# Fitting a nanobody to a mycobacterial GatB domain protein

Let's begin with the surface the nanobody covered. On our target, a GatB domain protein from Mycobacterium, it was a patch of helices and loops where acidic side chains lay among small residues such as glycine and alanine. All structures and outcomes here were computed, so experiments might tell a different story.

The target sequence was: MRDLVNAGAVELVAETVKHGASSKEARSWWGNFLVQKANEAGIGLDELAITPAQVAAVVRLVEGGKLSNKLAREVVAGVLAGEGEPEQVMTARGLELVRDDSLTQAAVDEALAANPDVAEKIRAARWLRRVRSSAR

The starting nanobody, our first template, was: EVKLVESGGGLVQPGGSLRLSCAASGSTSSIYLMGWYRQTPGKQRDLVADIYKGGYANYGDSVKGRFTISRDNTKNTVYLQMNSLKPEDTAVYYCYGRISYRAKYWGQGTQVTVSS

The predicted pose of the binder on its target:
Amino acid sequence: MRDLVNAGAVELVAETVKHGASSKEARSWWGNFLVQKANEAGIGLDELAITPAQVAAVVRLVEGGKLSNKLAREVVAGVLAGEGEPEQVMTARGLELVRDDSLTQAAVDEALAANPDVAEKIRAARWLRRVRSSAR
Amino acid sequence: EVKLVESGGGLVQPGGSLRLSCAASGSTSSIYLMGWYRQTPGKQRDLVADIYKGGYANYGDSVKGRFTISRDNTKNTVYLQMNSLKPEDTAVYYCYGRISYRAKYWGQGTQVTVSS
Repeated sequence: MRDLVNAGAVELVAETVKHGASSKEARSWWGNFLVQKANEAGIGLDELAITPAQVAAVVRLVEGGKLSNKLAREVVAGVLAGEGEPEQVMTARGLELVRDDSLTQAAVDEALAANPDVAEKIRAARWLRRVRSSAR
Repeated sequence: EVKLVESGGGLVQPGGSLRLSCAASGSTSSIYLMGWYRQTPGKQRDLVADIYKGGYANYGDSVKGRFTISRDNTKNTVYLQMNSLKPEDTAVYYCYGRISYRAKYWGQGTQVTVSS
């Protein structure tokens, strides 16, 4: 409960919403993953090397289907490490969800709609192959 | 308190070159984003180029291919190599640095004038 009442947290969430993220997503990022990163580094939340605009950009990449929720944390970690803007980190680390052109979109959509848990596994498998290939 | 000090501005003929430097003092850690903006009379500051401490660089469209940004993280210094200069590159060039959301810094600016 105290996580979002410390110095600067309310403003960070509000600014993230101004840049287009939902209040729920903005509170989730600043109140969970990012507060943990600040604690690990022994610094304040507003001293992290990331801006509300960049957090909102990550949210938009997930909502736009370019990035899974699981991989969004890797993108934020890259931003914190000074690797670039969210979209650039996503591309450079090979974290973008890549639709397989060898599969028809209709067949993929049908499988995903019929089997929600299988859909998550398929995305994770494609992500793992892409991430491992890029990390070499 | 971080202080940014620019150098390298001046007067140059069209087609010429200049190299800008900007050194940051007052911080022992690498600044996560450093770069250059420029401002011409009657206009807002425009991004020229910036570079993350990891080496990823962005360029404004009008300078891509002619300007190169680089940095030396051990010196907290950013460089802008400006080649094939044109009269429209005439501006005050401001060094910029960001450590975090609130910790952003500007230099005083250095004049670059491209004129025959």

Numbering ran sequentially along each chain, without an antibody scheme. The binder's CDR2 lay against the target loop from Gly82 to Glu85, CDR1 reached Ala49 and Gln54, and CDR3 covered the area around Glu11, Asp46 and Thr51.

## 1. Tyr52 to Phe and Tyr56 to Val

In CDR2, Tyr52 hydrogen-bonded to the target's Gln54 and Glu85 and rested on its loop, while Tyr56 touched Gly84 and Gln88. With both replaced, the modelled interface improved, and this variant became the template.

Phe52 gave up the hydrogen bonds but stayed against target Gly82, Gly84 and Glu85, and Val56 still met Gln88. The binder's Tyr32 also gained a hydrogen bond to the backbone of target Val79. Covering the loop may have mattered more than bonding through a hydroxyl, though neither replacement was tested alone here.

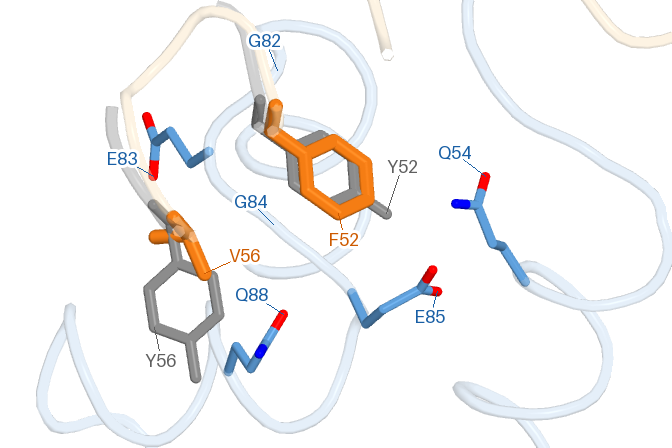
Tyr52 to Phe and Tyr56 to Val, with old side chains gray, new ones orange, and target residues including Gln54, Glu85 and Gln88 blue. These views use one predicted model apiece and draw its polar contacts as dashes; the description keeps to bonds found in a majority of the models.

## 2. Ser100 to Arg and Arg102 to Tyr

Over in CDR3, Ser100 bonded to the backbone of target Asp46 and touched Glu47, while Arg102 formed salt bridges with Glu11 and Asp46. The pair was predicted to diminish binding greatly. No reliable placement emerged, so we can only guess whether crowding at position 100, the lost salt bridges or their combination was responsible.

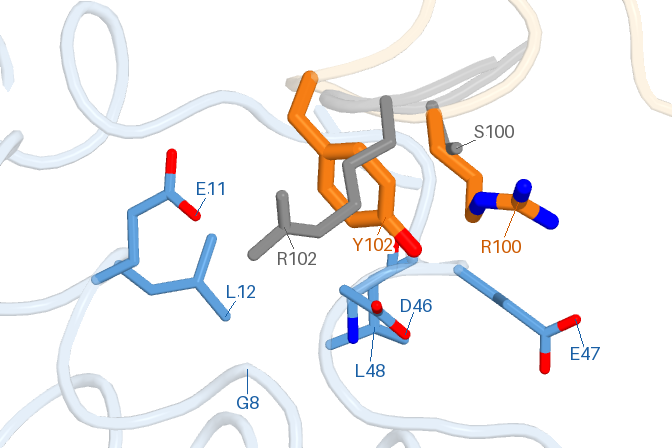
Ser100 to Arg and Arg102 to Tyr, laid onto the template's pose near target Glu11, Asp46 and Glu47.

## 3. Tyr32 to Lys

Tyr32 in CDR1 lay against target Ala49, Val79 and Gly82, hydrogen-bonding to Gln54 and to the backbones of Ala49 and Val79. The predicted effect of lysine was strongly negative. It touched target Ala49, Ala81 and Gly82 but made none of those bonds, and the binder's Lys53 lost Gly82. A charge without a partner was probably costly here.

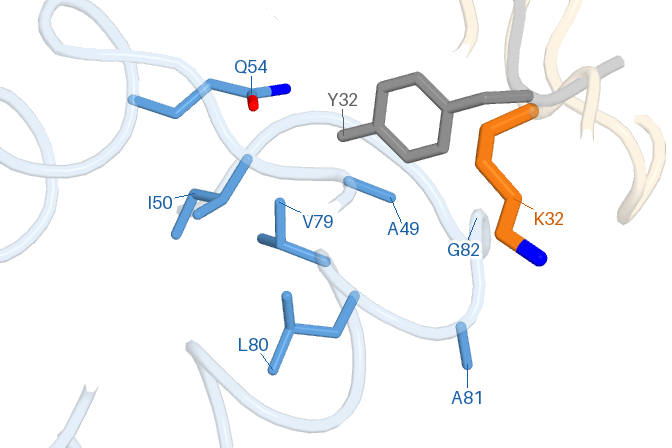
Tyr32 to Lys beside target Ala49, Gln54, Val79 and Gly82.

## 4. Tyr32 to Arg and Phe52 to His

Tyr32 linked the target's Ala49 and Val79, and Phe52 covered the neighboring glycine-rich loop. Replacing both was predicted to destabilize the complex severely, and left its geometry uncertain. More polar side chains may have suited these small residues poorly, but their separate effects were unknown.

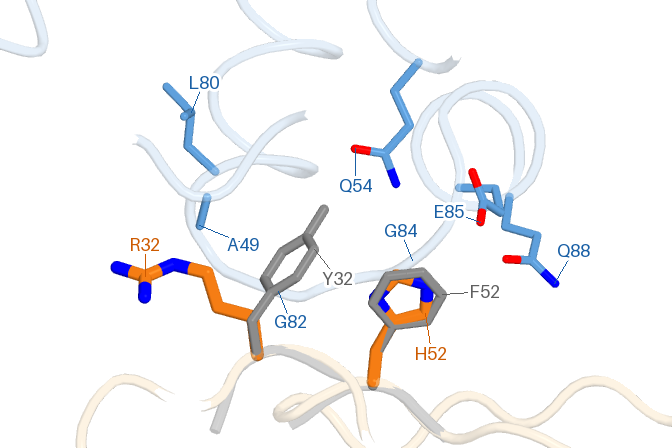
Tyr32 to Arg and Phe52 to His, laid onto the template's pose near target Ala49, Gly82 and Glu85.

## 5. Gly54 to Asp

Gly54 in CDR2 made a backbone-to-backbone hydrogen bond with target Gly82. Aspartate was expected to reduce affinity sharply, and the binder found no convincing position. Such a close approach may have needed glycine's small size and flexibility, and the target's nearby Glu83 could have repelled an acid.

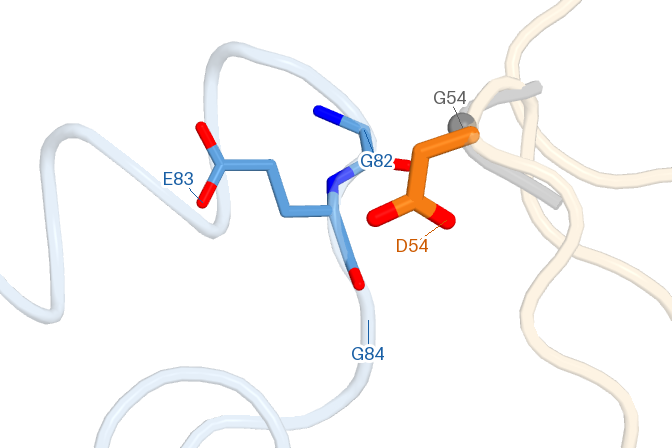
Gly54 to Asp, laid onto the template's pose by target Gly82, Glu83 and Gly84.

## 6. Tyr101 to Asp

The ring of Tyr101 in CDR3 rested on target Leu12, Thr51 and Pro52. The modelled interface deteriorated badly, leaving no trustworthy contacts to inspect. Aspartate presumably covered too little of this largely nonpolar spot while bringing negative charge to an acidic neighborhood.

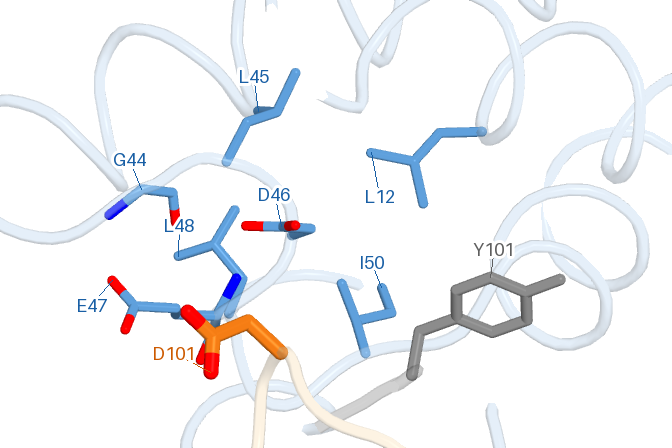
Tyr101 to Asp, laid onto the template's pose near target Leu12, Asp46 and Glu47.

## 7. Phe52 to Thr and Val56 to Ile

Back in CDR2, Phe52 lay across target Gly82, Gly84 and Glu85, and Val56 touched Gln88. This variant was predicted to diminish binding substantially, and no clear arrangement emerged. Threonine may have been a poor substitute for a broad, flat ring, although isoleucine could also have contributed.

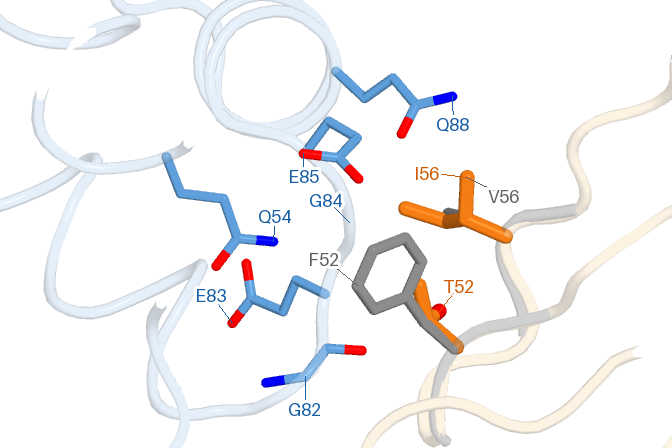
Phe52 to Thr and Val56 to Ile, laid onto the template's pose near target Gly82, Glu85 and Gln88.

## 8. Tyr101 to His

What about a different ring where Tyr101 met target Leu12, Thr51 and Pro52? Histidine was predicted to boost binding, and it entered the template.

His101 kept Thr51 and Pro52 but no longer reached Leu12, and the binder's Arg102 stopped leaning on target Asp46. Those losses did not explain the gain. Set beside aspartate, though, histidine suggested that a ring suited this spot and that a small one sufficed.

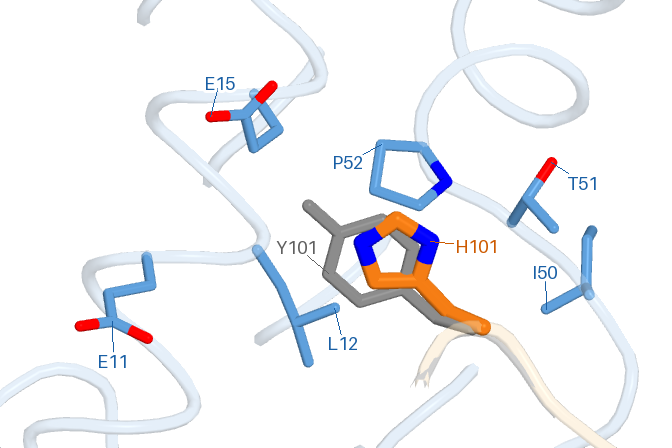
Tyr101 to His beside target Leu12, Thr51 and Pro52.

## 9. Lys53 to Tyr and Arg98 to Tyr

Lys53 in CDR2 touched target Gly82, while Arg98 in CDR3 met Thr51 and bonded to the backbone of Ala49. The predicted effect was heavily negative. The nanobody settled differently, with Tyr53 on target Gly84, Glu85 and Gln88, and Tyr98 on Val131. Removing two positive charges may have weakened its attraction to the original acidic site.

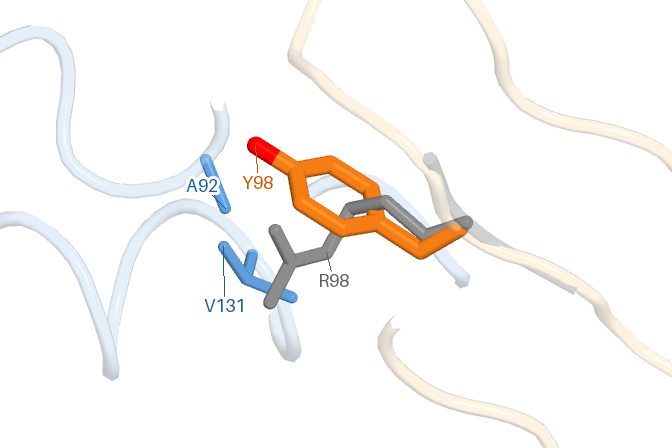
Arg98 to Tyr near target Ala92 and Val131, with the old binder laid onto the new pose.

## 10. Val56 to Asn and Ser100 to Val

In this template, Val56 contacted target Glu83, Gly84 and Gln88, and Ser100 touched Glu47. Together the replacements were expected to reduce affinity markedly. The complex could not be modelled with confidence. Asparagine may have spoiled a nonpolar contact, or branched valine may have fitted poorly where serine sat.

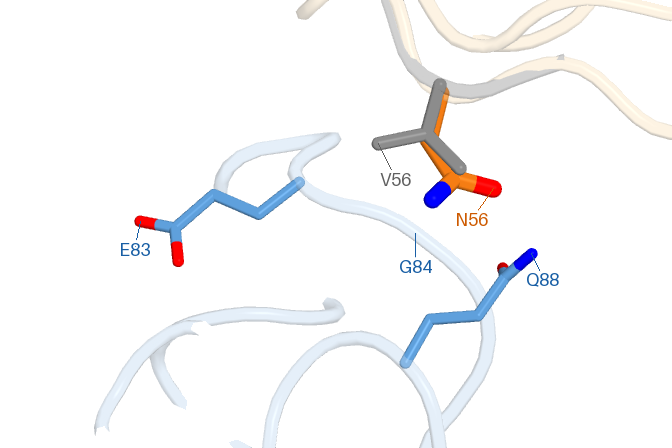
Val56 to Asn, laid onto the template's pose by target Glu83, Gly84 and Gln88.

## 11. Ile99 to Val

Ile99 in CDR3 only grazed target Ala49. Shortening it by one carbon was predicted to destabilize the complex greatly.

Val99 brushed target Glu47, Leu48 and Ala49. Farther away, the binder's Tyr32 lost its bond to target Val79, and both Tyr32 and Lys53 lost Gly82. Isoleucine therefore seemed to help position the binder's own loops.

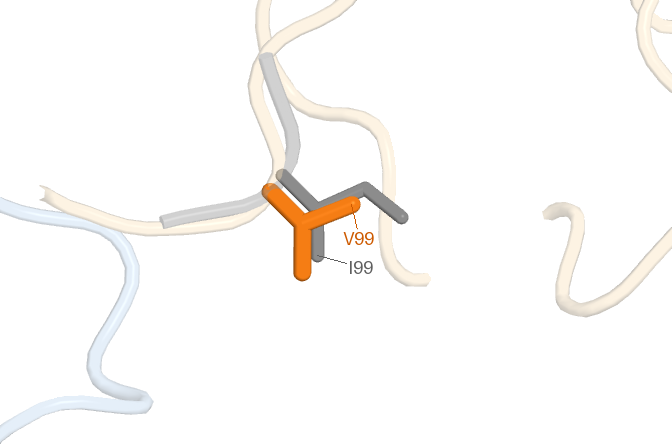
Ile99 to Val, with no target residue close enough to draw.

## 12. Phe52 to Tyr

This replacement restored the original hydroxyl to the ring covering target Gly82, Gly84 and Glu85. The modelled interface deteriorated sharply, with no dependable binding geometry. The hydroxyl may have been awkward to accommodate in this template, even though it had formed hydrogen bonds in the starting design.

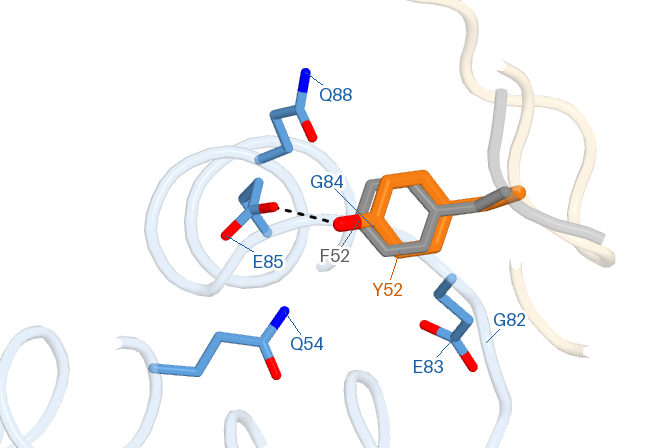
Phe52 to Tyr beside target Gln54, Gly82, Gly84 and Glu85.

## 13. Tyr32 to Phe

Here a hydroxyl came off Tyr32, which touched target Ala49 and Gly82 and bonded to the backbone of Val79. The change was predicted to diminish binding steeply. Phe32 retained only Ala49, while the binder's Lys53 and Val56 lost target Gly82 and Gly84, respectively. A rigid ring here perhaps needed its hydrogen bond to stay seated.

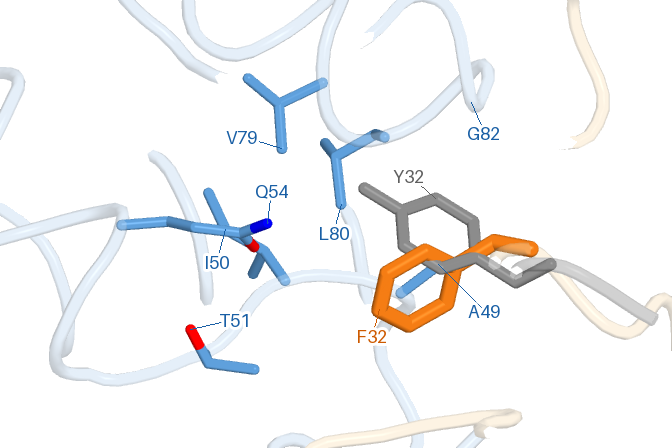
Tyr32 to Phe beside target Ala49, Val79 and Gly82.

## 14. Ile99 to Tyr

Ile99, with its glancing contact to target Ala49, was exchanged for a larger side chain. The predicted effect was negative, though less so than with valine. Tyr99 skimmed target Leu48 and Ala49, the binder's Arg102 regained target Asp46, and Val56 lost target Gly84. Since both a smaller and a larger residue fell short, isoleucine's particular shape probably mattered.

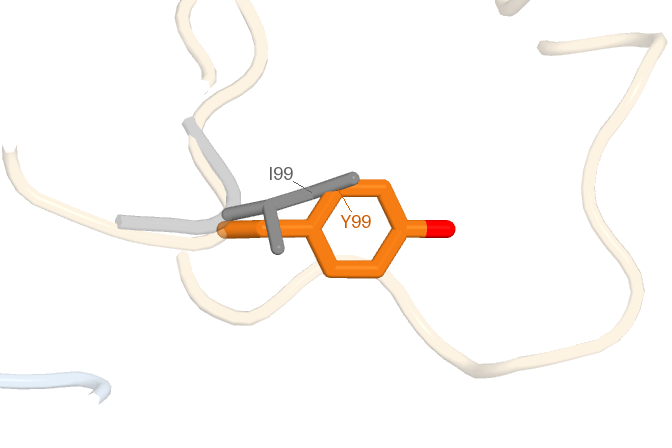
Ile99 to Tyr, with no target residue near enough to show.

## 15. Tyr32 to Met and Arg102 to Tyr

Tyr32 still touched target Ala49 and Gly82 and bonded to Val79, while Arg102 held a salt bridge to Glu11. The double replacement was expected to enhance affinity, and it became the template.

Met32 kept both Ala49 and Gly82 without the hydrogen bond, perhaps because a flexible, uncharged chain could settle where phenylalanine could not. Tyr102 hydrogen-bonded to target Glu11 and lay against Glu11, Leu12 and Asp46, so broader contact may have repaid the lost salt bridge. Neither replacement could be credited alone, and Tyr102 had fared very differently alongside Arg100.

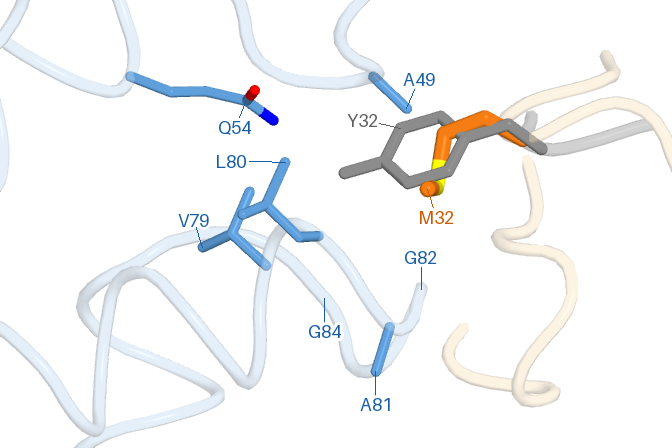
Tyr32 to Met beside target Ala49, Val79 and Gly82.

## What the target wanted

That variant was the best overall, with a modelled interface that was confidently placed and greatly improved over the start. It carried Tyr32 to Met, Tyr52 to Phe, Tyr56 to Val, Tyr101 to His and Arg102 to Tyr.

Its sequence was: EVKLVESGGGLVQPGGSLRLSCAASGSTSSIMLMGWYRQTPGKQRDLVADIFKGGVANYGDSVKGRFTISRDNTKNTVYLQMNSLKPEDTAVYYCYGRISHYAKYWGQGTQVTVSS

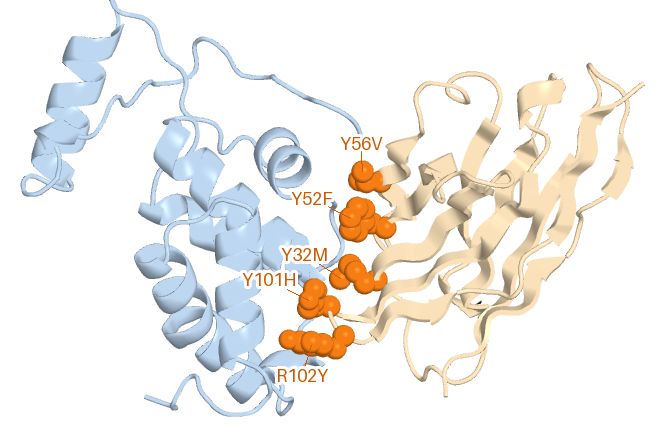
The whole final complex, with the target pale blue, the binder pale orange and side chains that differ from the start as orange spheres.

Against the target's glycine-rich loop, the predictions favored a plain aromatic ring at binder position 52, glycine at 54 for the backbone bond, and compact valine at 56. Nearby, the binder's Asn58 bonded to target Gln88. Position 32 did best with an uncharged side chain spanning target Ala49 and Gly82.

In CDR3, they favored keeping Ile99 as a likely support and small, polar Ser100 by target Asp46 and Glu47. Rings completed the interface, with His101 over target Thr51, Pro52 and, in the final model, Leu12, and Tyr102, introduced together with Met32, against target Glu11.

The predictions argued against acids at 54 or 101, positive charge or phenylalanine at 32, polar groups at 52, and trading both Lys53 and Arg98 for tyrosine. Acidic as this surface was, they appeared to favor close fit over added positive charge.